# A nanobody against Spt5, one side chain at a time

We begin with a nanobody of 123 residues, modelled against the transcription elongation factor Spt5 from Candidatus Pacearchaeota.

Here is the target: MIFVVKVTTNKEERALDVIASTILRKGINIYAIAKPKGLRGYIILESEDRESAEEACFGLPYVKGIIGKTISYEEVKNMVEHNIETVSIEQDDIIEILTEPFKKEKAKVLRIDKQKGEVVVSLLGAVVQIPVTIKIENVKVIRRGNEQEENSDEEMK

And here is the starting binder: QVQLVESGGGLVQAGGSLRLSCAASESTFSIYAMGWFRQAPGPEREFVATITATGKLTYYRNSVKGRFTISRDNAKNTVYLQMNNMKPEDTAVYYCAAGDSFDWRFDGPDEYWGQGTQVTVSS

Predicted complex (target, then binder):
């Protein structure tokens, strides 16, 4: 069974370390644990059953909870393949809208709601700035807003 | 979509006991963590207790630890709160909640909430 674990945003590696230490210390049967690149605030955990996943994660610092619905191996692969481009959407990125009514329109990212999986964008061709809220899965990043700044936040710690 | 209905609230004397129940409408109940929250007159809703989807792990607000017990019956789609040695400060509207979070580090699940049941503890 493959679980998505909710963790503190930007503490994914610390959460992974704490979970891994707990697994080792308690001898919990966990098959795999991974942090998908580009997926902030989440970790992937594979175990025999839900009980083992709960025991590995419950009451730990940086660990918020386990999403109840499990995911398939194919969903994990698609998540990883798309997260390089889609989940790493950041403020000022230029995106293309993939769904109606604004299909094929280009927009600039104003803000991101990671918990809802939504992005607020402004259409580039508009005379008046019109904020539009779209699900992250319905956009495609076509240009980075800050091509040189991607790693600077990691050096603050 | 999960609908939650609380029951078992009422008036109880200080030192007494009361059992709350929360019935869930959906067969997906067993995949959610469950919790009890309460709101007294004044500030925001506060965490009381949480239980994991399997029912094997629980966590309590310090002020109720040792007095309150959360449990669940996944076959009946029901979560319970057994409240013993009740105190006037336990007077509140008690809410059942369901979601993906299973501890106090969230201010409560954002997903599904019951309508609440009044609990009043008299001196």
């Amino acid at each position: 069974m493959i679980f998505v674990v909710k963790v503190t945003t930007n503490k994914e590696e610390r959460a992974l370390d704490v979970i891994a230490s707990t697994i080792l210390r308690k001898g919990i049967n966990i098959y795999a644990i991974a942090k998908p690149k580009g997926l902030r605030g989440y970790i992937i955990l594979e175990s025999e059953d839900r009980e083992s996943a709960e025991e590995a994660c419950f009451g730990l610092p940086y660990v918020k909870g386990i999403i109840g619905k499990t995911i398939s191996y194919e969903e994990v692969k698609n998540m990883v393949e798309h997260n390089i481009e889609t989940v790493s959407i950041e403020q000022d990125d230029i995106i293309e809208i993939l769904t109606e009514p604004f299909k094929k329109e280009k927009a600039k990212v104003l803000r991101i709601d990671k918990q809802k999986g939504e992005v607020v964008v402004s259409l580039l061709g508009a005379v008046v700035q019109i904020p539009v809220t779209i699900k992250i899965e319905n956009v495609k990043v076509i240009r980075r807003g800050n091509e040189q700044e991607e790693n600077s936040d990691e050096e603050m710690k | 979509q999960v609908q939650l209905v609380e029951s078992g609230g009422g008036l109880v004397q200080a030192g007494g006991s009361l059992r709350l129940s929360c019935a869930a409408s959906e067969s997906t109940f067993s995949i959610y963590a469950m919790g009890w929250f309460r709101q007294a007159p004044g500030p925001e809703r506060e965490f009381v207790a949480t239980i994991t989807a399997t029912g094997k792990l629980t966590y309590y607000r310090n002020s109720v630890k040792g007095r309150f017990t959360i449990s669940r019956d996944n076959a009946k789609n029901t979560v319970y709160l057994q409240m013993n040695n009740m105190k006037p400060e336990d007077t509140a509207v008690y809410y059942c909640a369901a979601g993906d979070s299973f501890d106090w580090r969230f201010d409560g699940p954002d997903e599904y909430w019951g309508q609440g049941t009044q609990v009043t503890v008299s001196s």

Numbering runs sequentially along each chain, with no antibody scheme. Every structure and every effect on binding comes from computation, and nothing has been measured.

The binder's CDR2 lies against a target helix carrying R50, E51 and E54, and reaches the target's F58 just beyond it. CDR3 runs along the target's strand and loop from G65 to G68. Between them, I31 of CDR1 touches target R50 and G68. Each variant makes one replacement in the best design so far, which we call the reference.

## CDR2 and CDR3 at the helix and strand

We start with T52S. The binder's T52 hydrogen-bonds to target E54 and rests against E54 and F58. If this serine is engineered into the binder, the target is predicted to find it a far looser partner. The model cannot place the variant with confidence. Serine keeps the hydroxyl, so threonine's methyl group probably matters, either for packing or for aiming the hydrogen bond.

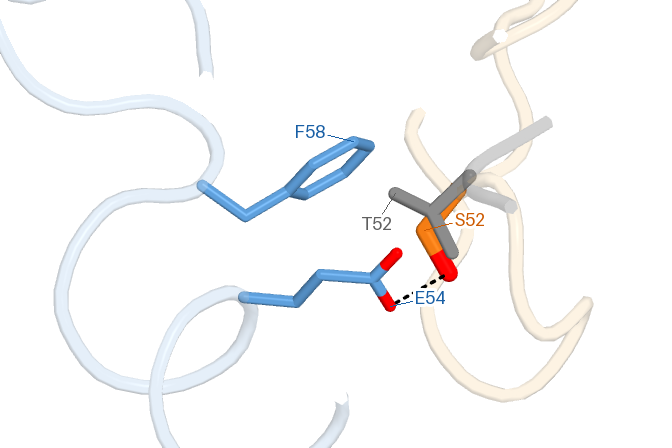
T52S beside target E54 and F58, with the old side chain in gray, the new one in orange and target residues in blue. Dashes in these pictures mark polar contacts in a single prediction; the description keeps to bonds found in a majority of the models.

Next is T58V, where the binder's threonine only grazes target F58. This replacement is expected to leave affinity about where it is. Valine grazes the same ring, which suggests that the hydroxyl contributes little. We keep the threonine.

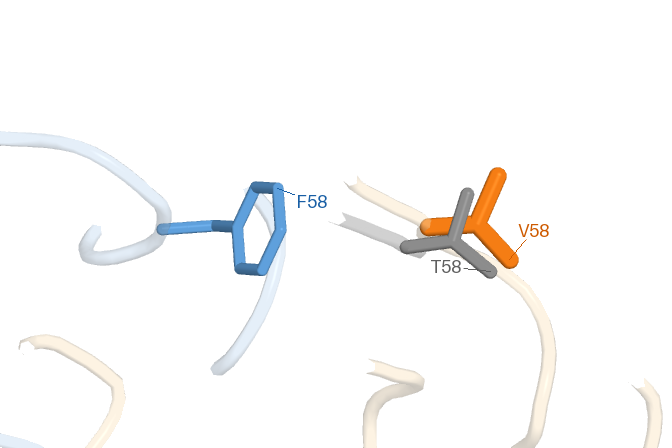
The binder's T58V with target F58.

In CDR3, S101F replaces a serine that brushes target K6, K64 and G65. Against the target, this form is predicted to perform on a par with the reference. The phenylalanine only skims K64 and G65, so it seems to find room but no pocket. Serine stays.

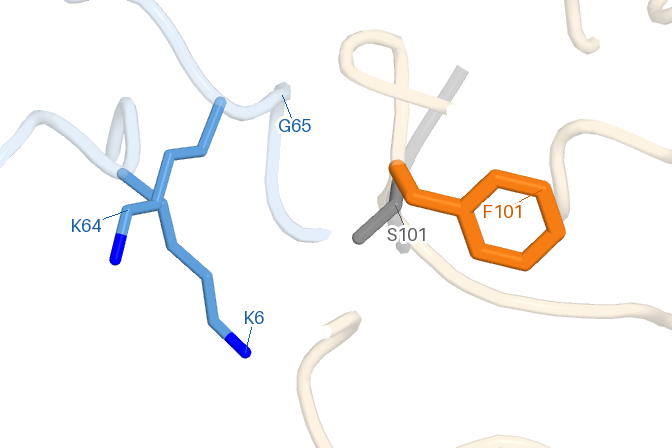
S101F near target K6, K64 and G65.

Next door we try D100K. The binder's D100 pairs its backbone with target I66, leans on I67 and hydrogen-bonds to the backbone of G68. With lysine here, the target is expected to find the binder a much looser partner, and no reliable pose emerges. A short carboxylate can accept a hydrogen bond from a backbone amide. A long, positive lysine cannot, which may explain the loss.

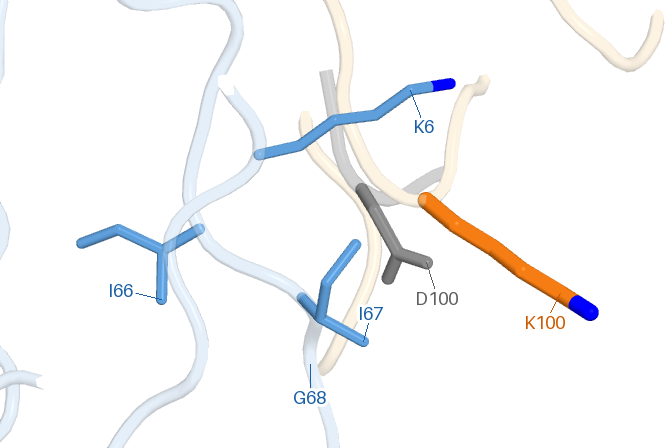
D100K with target K6, I66, I67 and G68.

## CDR2 along the helix

Now consider T54H. The binder's T54 nestles against target R50, E51 and E54, and hydrogen-bonds to E54 through both backbone and side chain. Histidine is expected to lower affinity sharply. The docking becomes uncertain, and a plausible reading is that a ring cannot reproduce the snug fit and bonding of a small hydroxyl side chain.

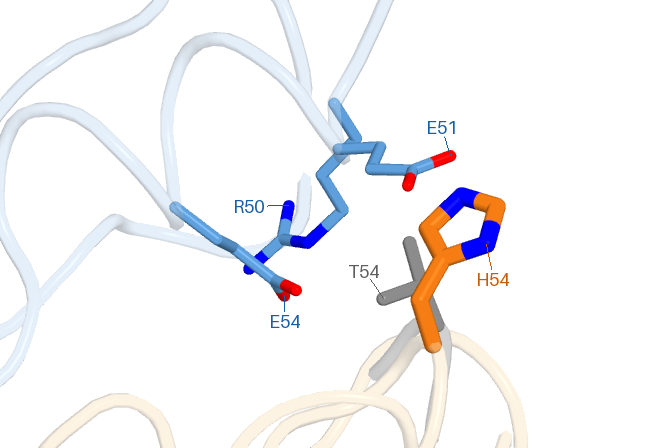
T54H with target R50, E51 and E54.

With L57F, we replace a binder leucine that lies on target E54 and F58. The phenylalanine form is predicted to perform better than the reference. It keeps both contacts and adds target E55, although the binder's K56 loses touch with target E51. The broader ring probably covers more of the glutamates' nonpolar stems while staying against F58. This variant becomes the reference.

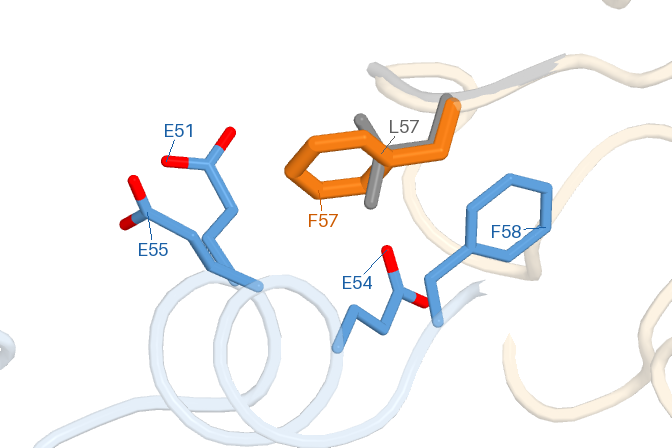
L57F with target E51, E54, E55 and F58.

Then comes A53E, at a binder alanine whose backbone hydrogen-bonds to target E54. If glutamate goes in, the target is predicted to find the binder a looser partner. The backbone bond survives, and the new side chain meets target R50 in a salt bridge, but it also brings negative charge close to E54. Elsewhere, binder K56 regains target E51 and binder I31 leaves R50. Repulsion may outweigh the salt bridge, so look at all the neighbors before adding a charge. Alanine stays.

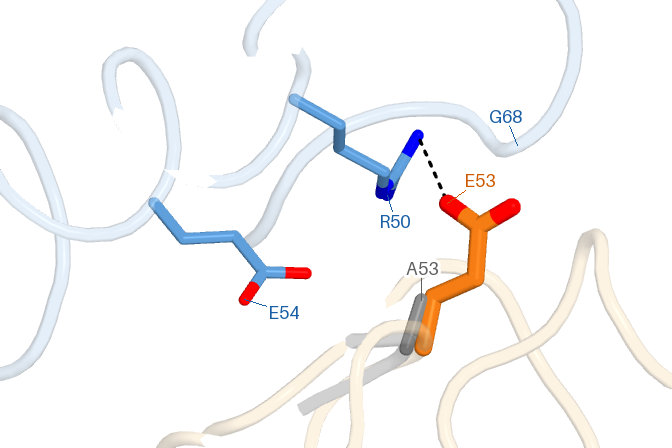
A53E with target R50, E54 and G68.

## Around the target's F58 and E54

Over in CDR3, we try F102D. The binder's F102 sits on target C57, F58, G65 and I66, and pairs its backbone with K64. Aspartate is expected to lower affinity by a wide margin. It makes only glancing contact with K64 and G65, while binder A53 takes over from I31 against target R50. A small, charged group is presumably a poor substitute for a ring on this largely nonpolar patch.

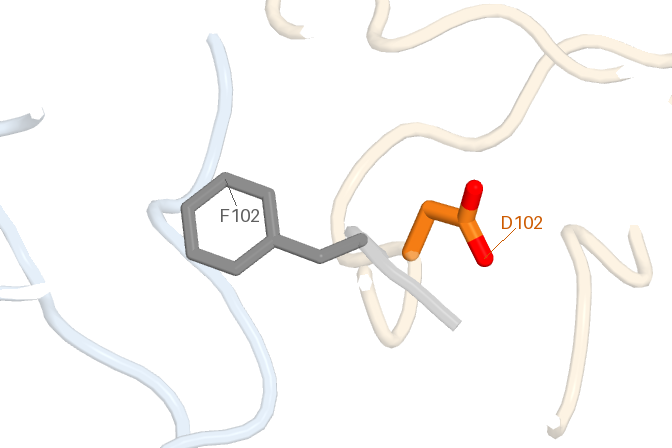
F102D with the old binder laid onto the new pose, and no target residue near enough to be drawn.

Back in CDR2, T54P replaces the threonine that touches target R50, E51 and E54 and bonds to E54. The proline form is predicted to perform far worse than the reference, with no trustworthy pose. Proline has neither a hydroxyl nor a backbone amide hydrogen to offer the glutamate. Together with histidine, it suggests that this site depends on threonine's particular shape and bonding.

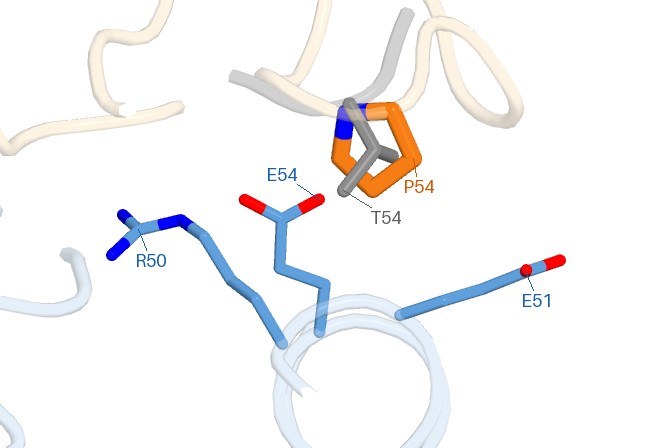
T54P with target R50, E51 and E54.

## CDR1 and the neighboring loops

We turn to I31V. In the reference, the binder's I31 touches target R50, G68 and K69. With valine engineered in, the target is predicted to find an essentially unchanged partner. Only the G68 contact remains, so the other two appear to be worth little. We retain isoleucine.

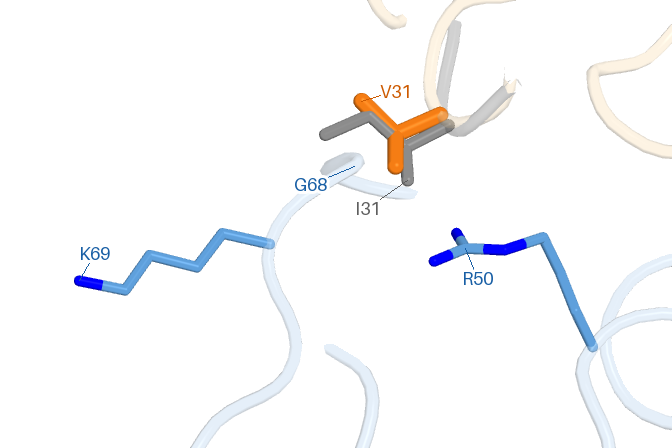
I31V with target R50, G68 and K69.

I31T puts a polar group in place of that same isoleucine. It is expected to leave affinity more or less intact. Threonine also touches only target G68. It branches at the beta carbon, like valine and isoleucine, so shape may count for more here than polarity. The reference stands.

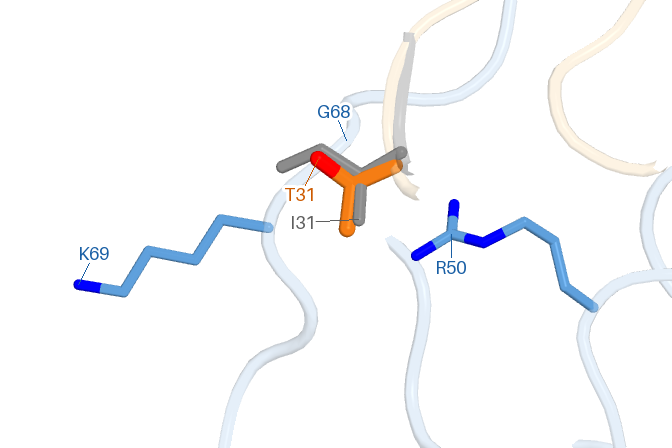
I31T with target R50, G68 and K69.

In CDR3, D103N removes the charge from a binder aspartate that hardly reaches target K64. This form is predicted to perform about as well as the reference. Asparagine is just as loosely engaged, while binder K56 picks up target E51 and binder I31 lets go of R50. Any attraction between aspartate and lysine seems minor. The replacement is not carried forward.

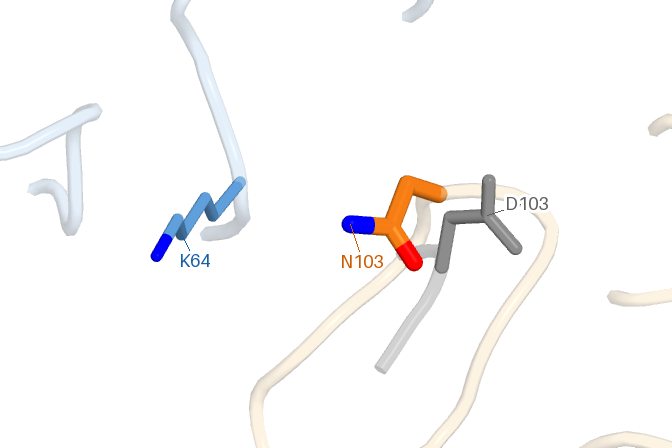
D103N beside target K64.

Now take S101G. In the current reference, the binder's S101 hydrogen-bonds to the backbone of target K64. If glycine is engineered in, the target is predicted to find the binder a tighter partner. G101 pairs its backbone with target I66, and over in CDR2, binder Y59 gains a hydrogen bond to the backbone of target G59. Since phenylalanine made little difference here, the gain probably comes from glycine's flexibility, which could let the loop settle along the strand. This is our new reference.

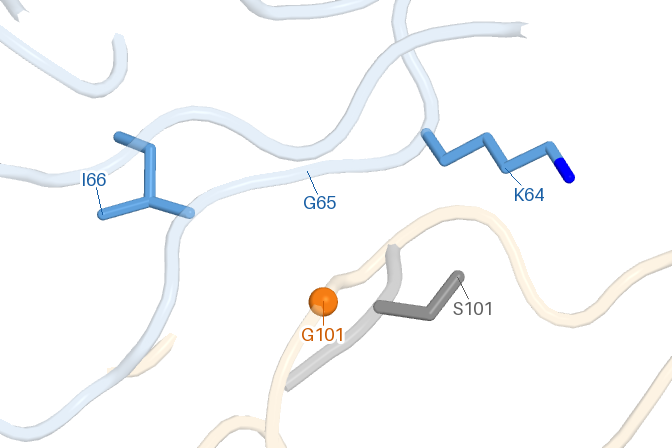
S101G with target K64, G65 and I66.

In CDR2, F57V replaces the binder's ring that covers target E54, E55 and F58. Valine is expected to lower affinity greatly, and the model finds no convincing placement. Phenylalanine ranks above leucine, and valine now falls far short of phenylalanine, so reach and nonpolar area seem to matter. We keep the ring.

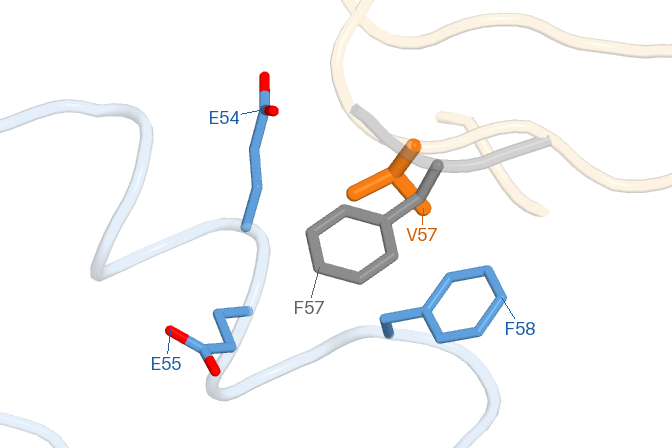
F57V with target E54, E55 and F58.

We return to CDR1 with I31L, where the binder's isoleucine now touches target R50 and G68. The leucine form is predicted to perform worse than the reference. It touches only G68, and the bonds from binder Y59 to target G59 and from binder G101 to target I66 both disappear. Valine and threonine gave up R50 without a penalty in the previous reference, so that loss is an unlikely explanation. Leucine lacks their beta branch and may shift how the binder sits. Isoleucine stays.

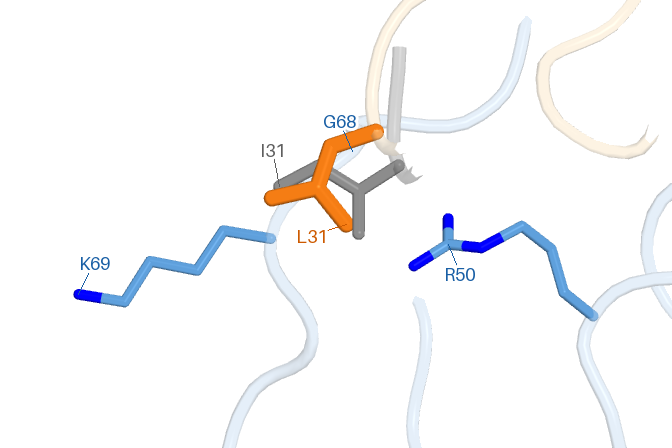
I31L with target R50, G68 and K69.

## What this surface asks for

The best design overall carries L57F and S101G. It is predicted to bind far better than the starting binder, and its modelled interface is a confident one.

Its sequence is: QVQLVESGGGLVQAGGSLRLSCAASESTFSIYAMGWFRQAPGPEREFVATITATGKFTYYRNSVKGRFTISRDNAKNTVYLQMNNMKPEDTAVYYCAAGDGFDWRFDGPDEYWGQGTQVTVSS

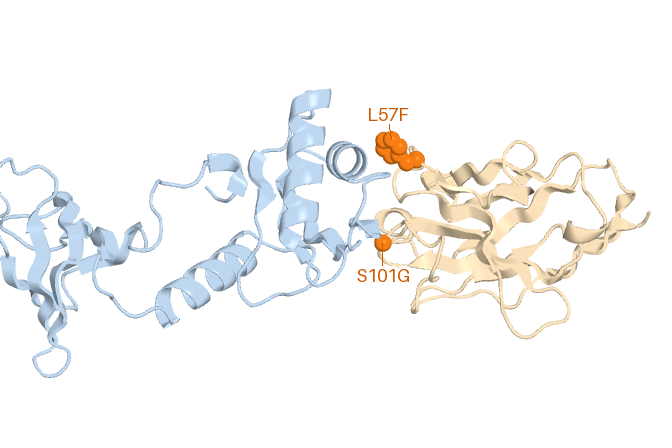
The whole final complex, with the target in pale blue, the binder in pale orange and the side chains changed by L57F and S101G as orange spheres.

At the helix, the predictions favor threonines at binder positions 52 and 54, both hydrogen-bonded to target E54, with alanine rather than glutamate between them. They favor aromatic rings at binder positions 57 and 102, each touching target F58. Along the strand, they favor the binder's D100 reaching the backbone of target G68, and a flexible G101 pairing with target I66.

There is more freedom at binder positions 58 and 103, which tolerate the conservative replacements tried, and at 31, where a beta-branched side chain seems to suffice. The predictions advise against disturbing the two threonines, adding negative charge beside target E54, reversing the charge at binder position 100, or trading either ring for a small side chain.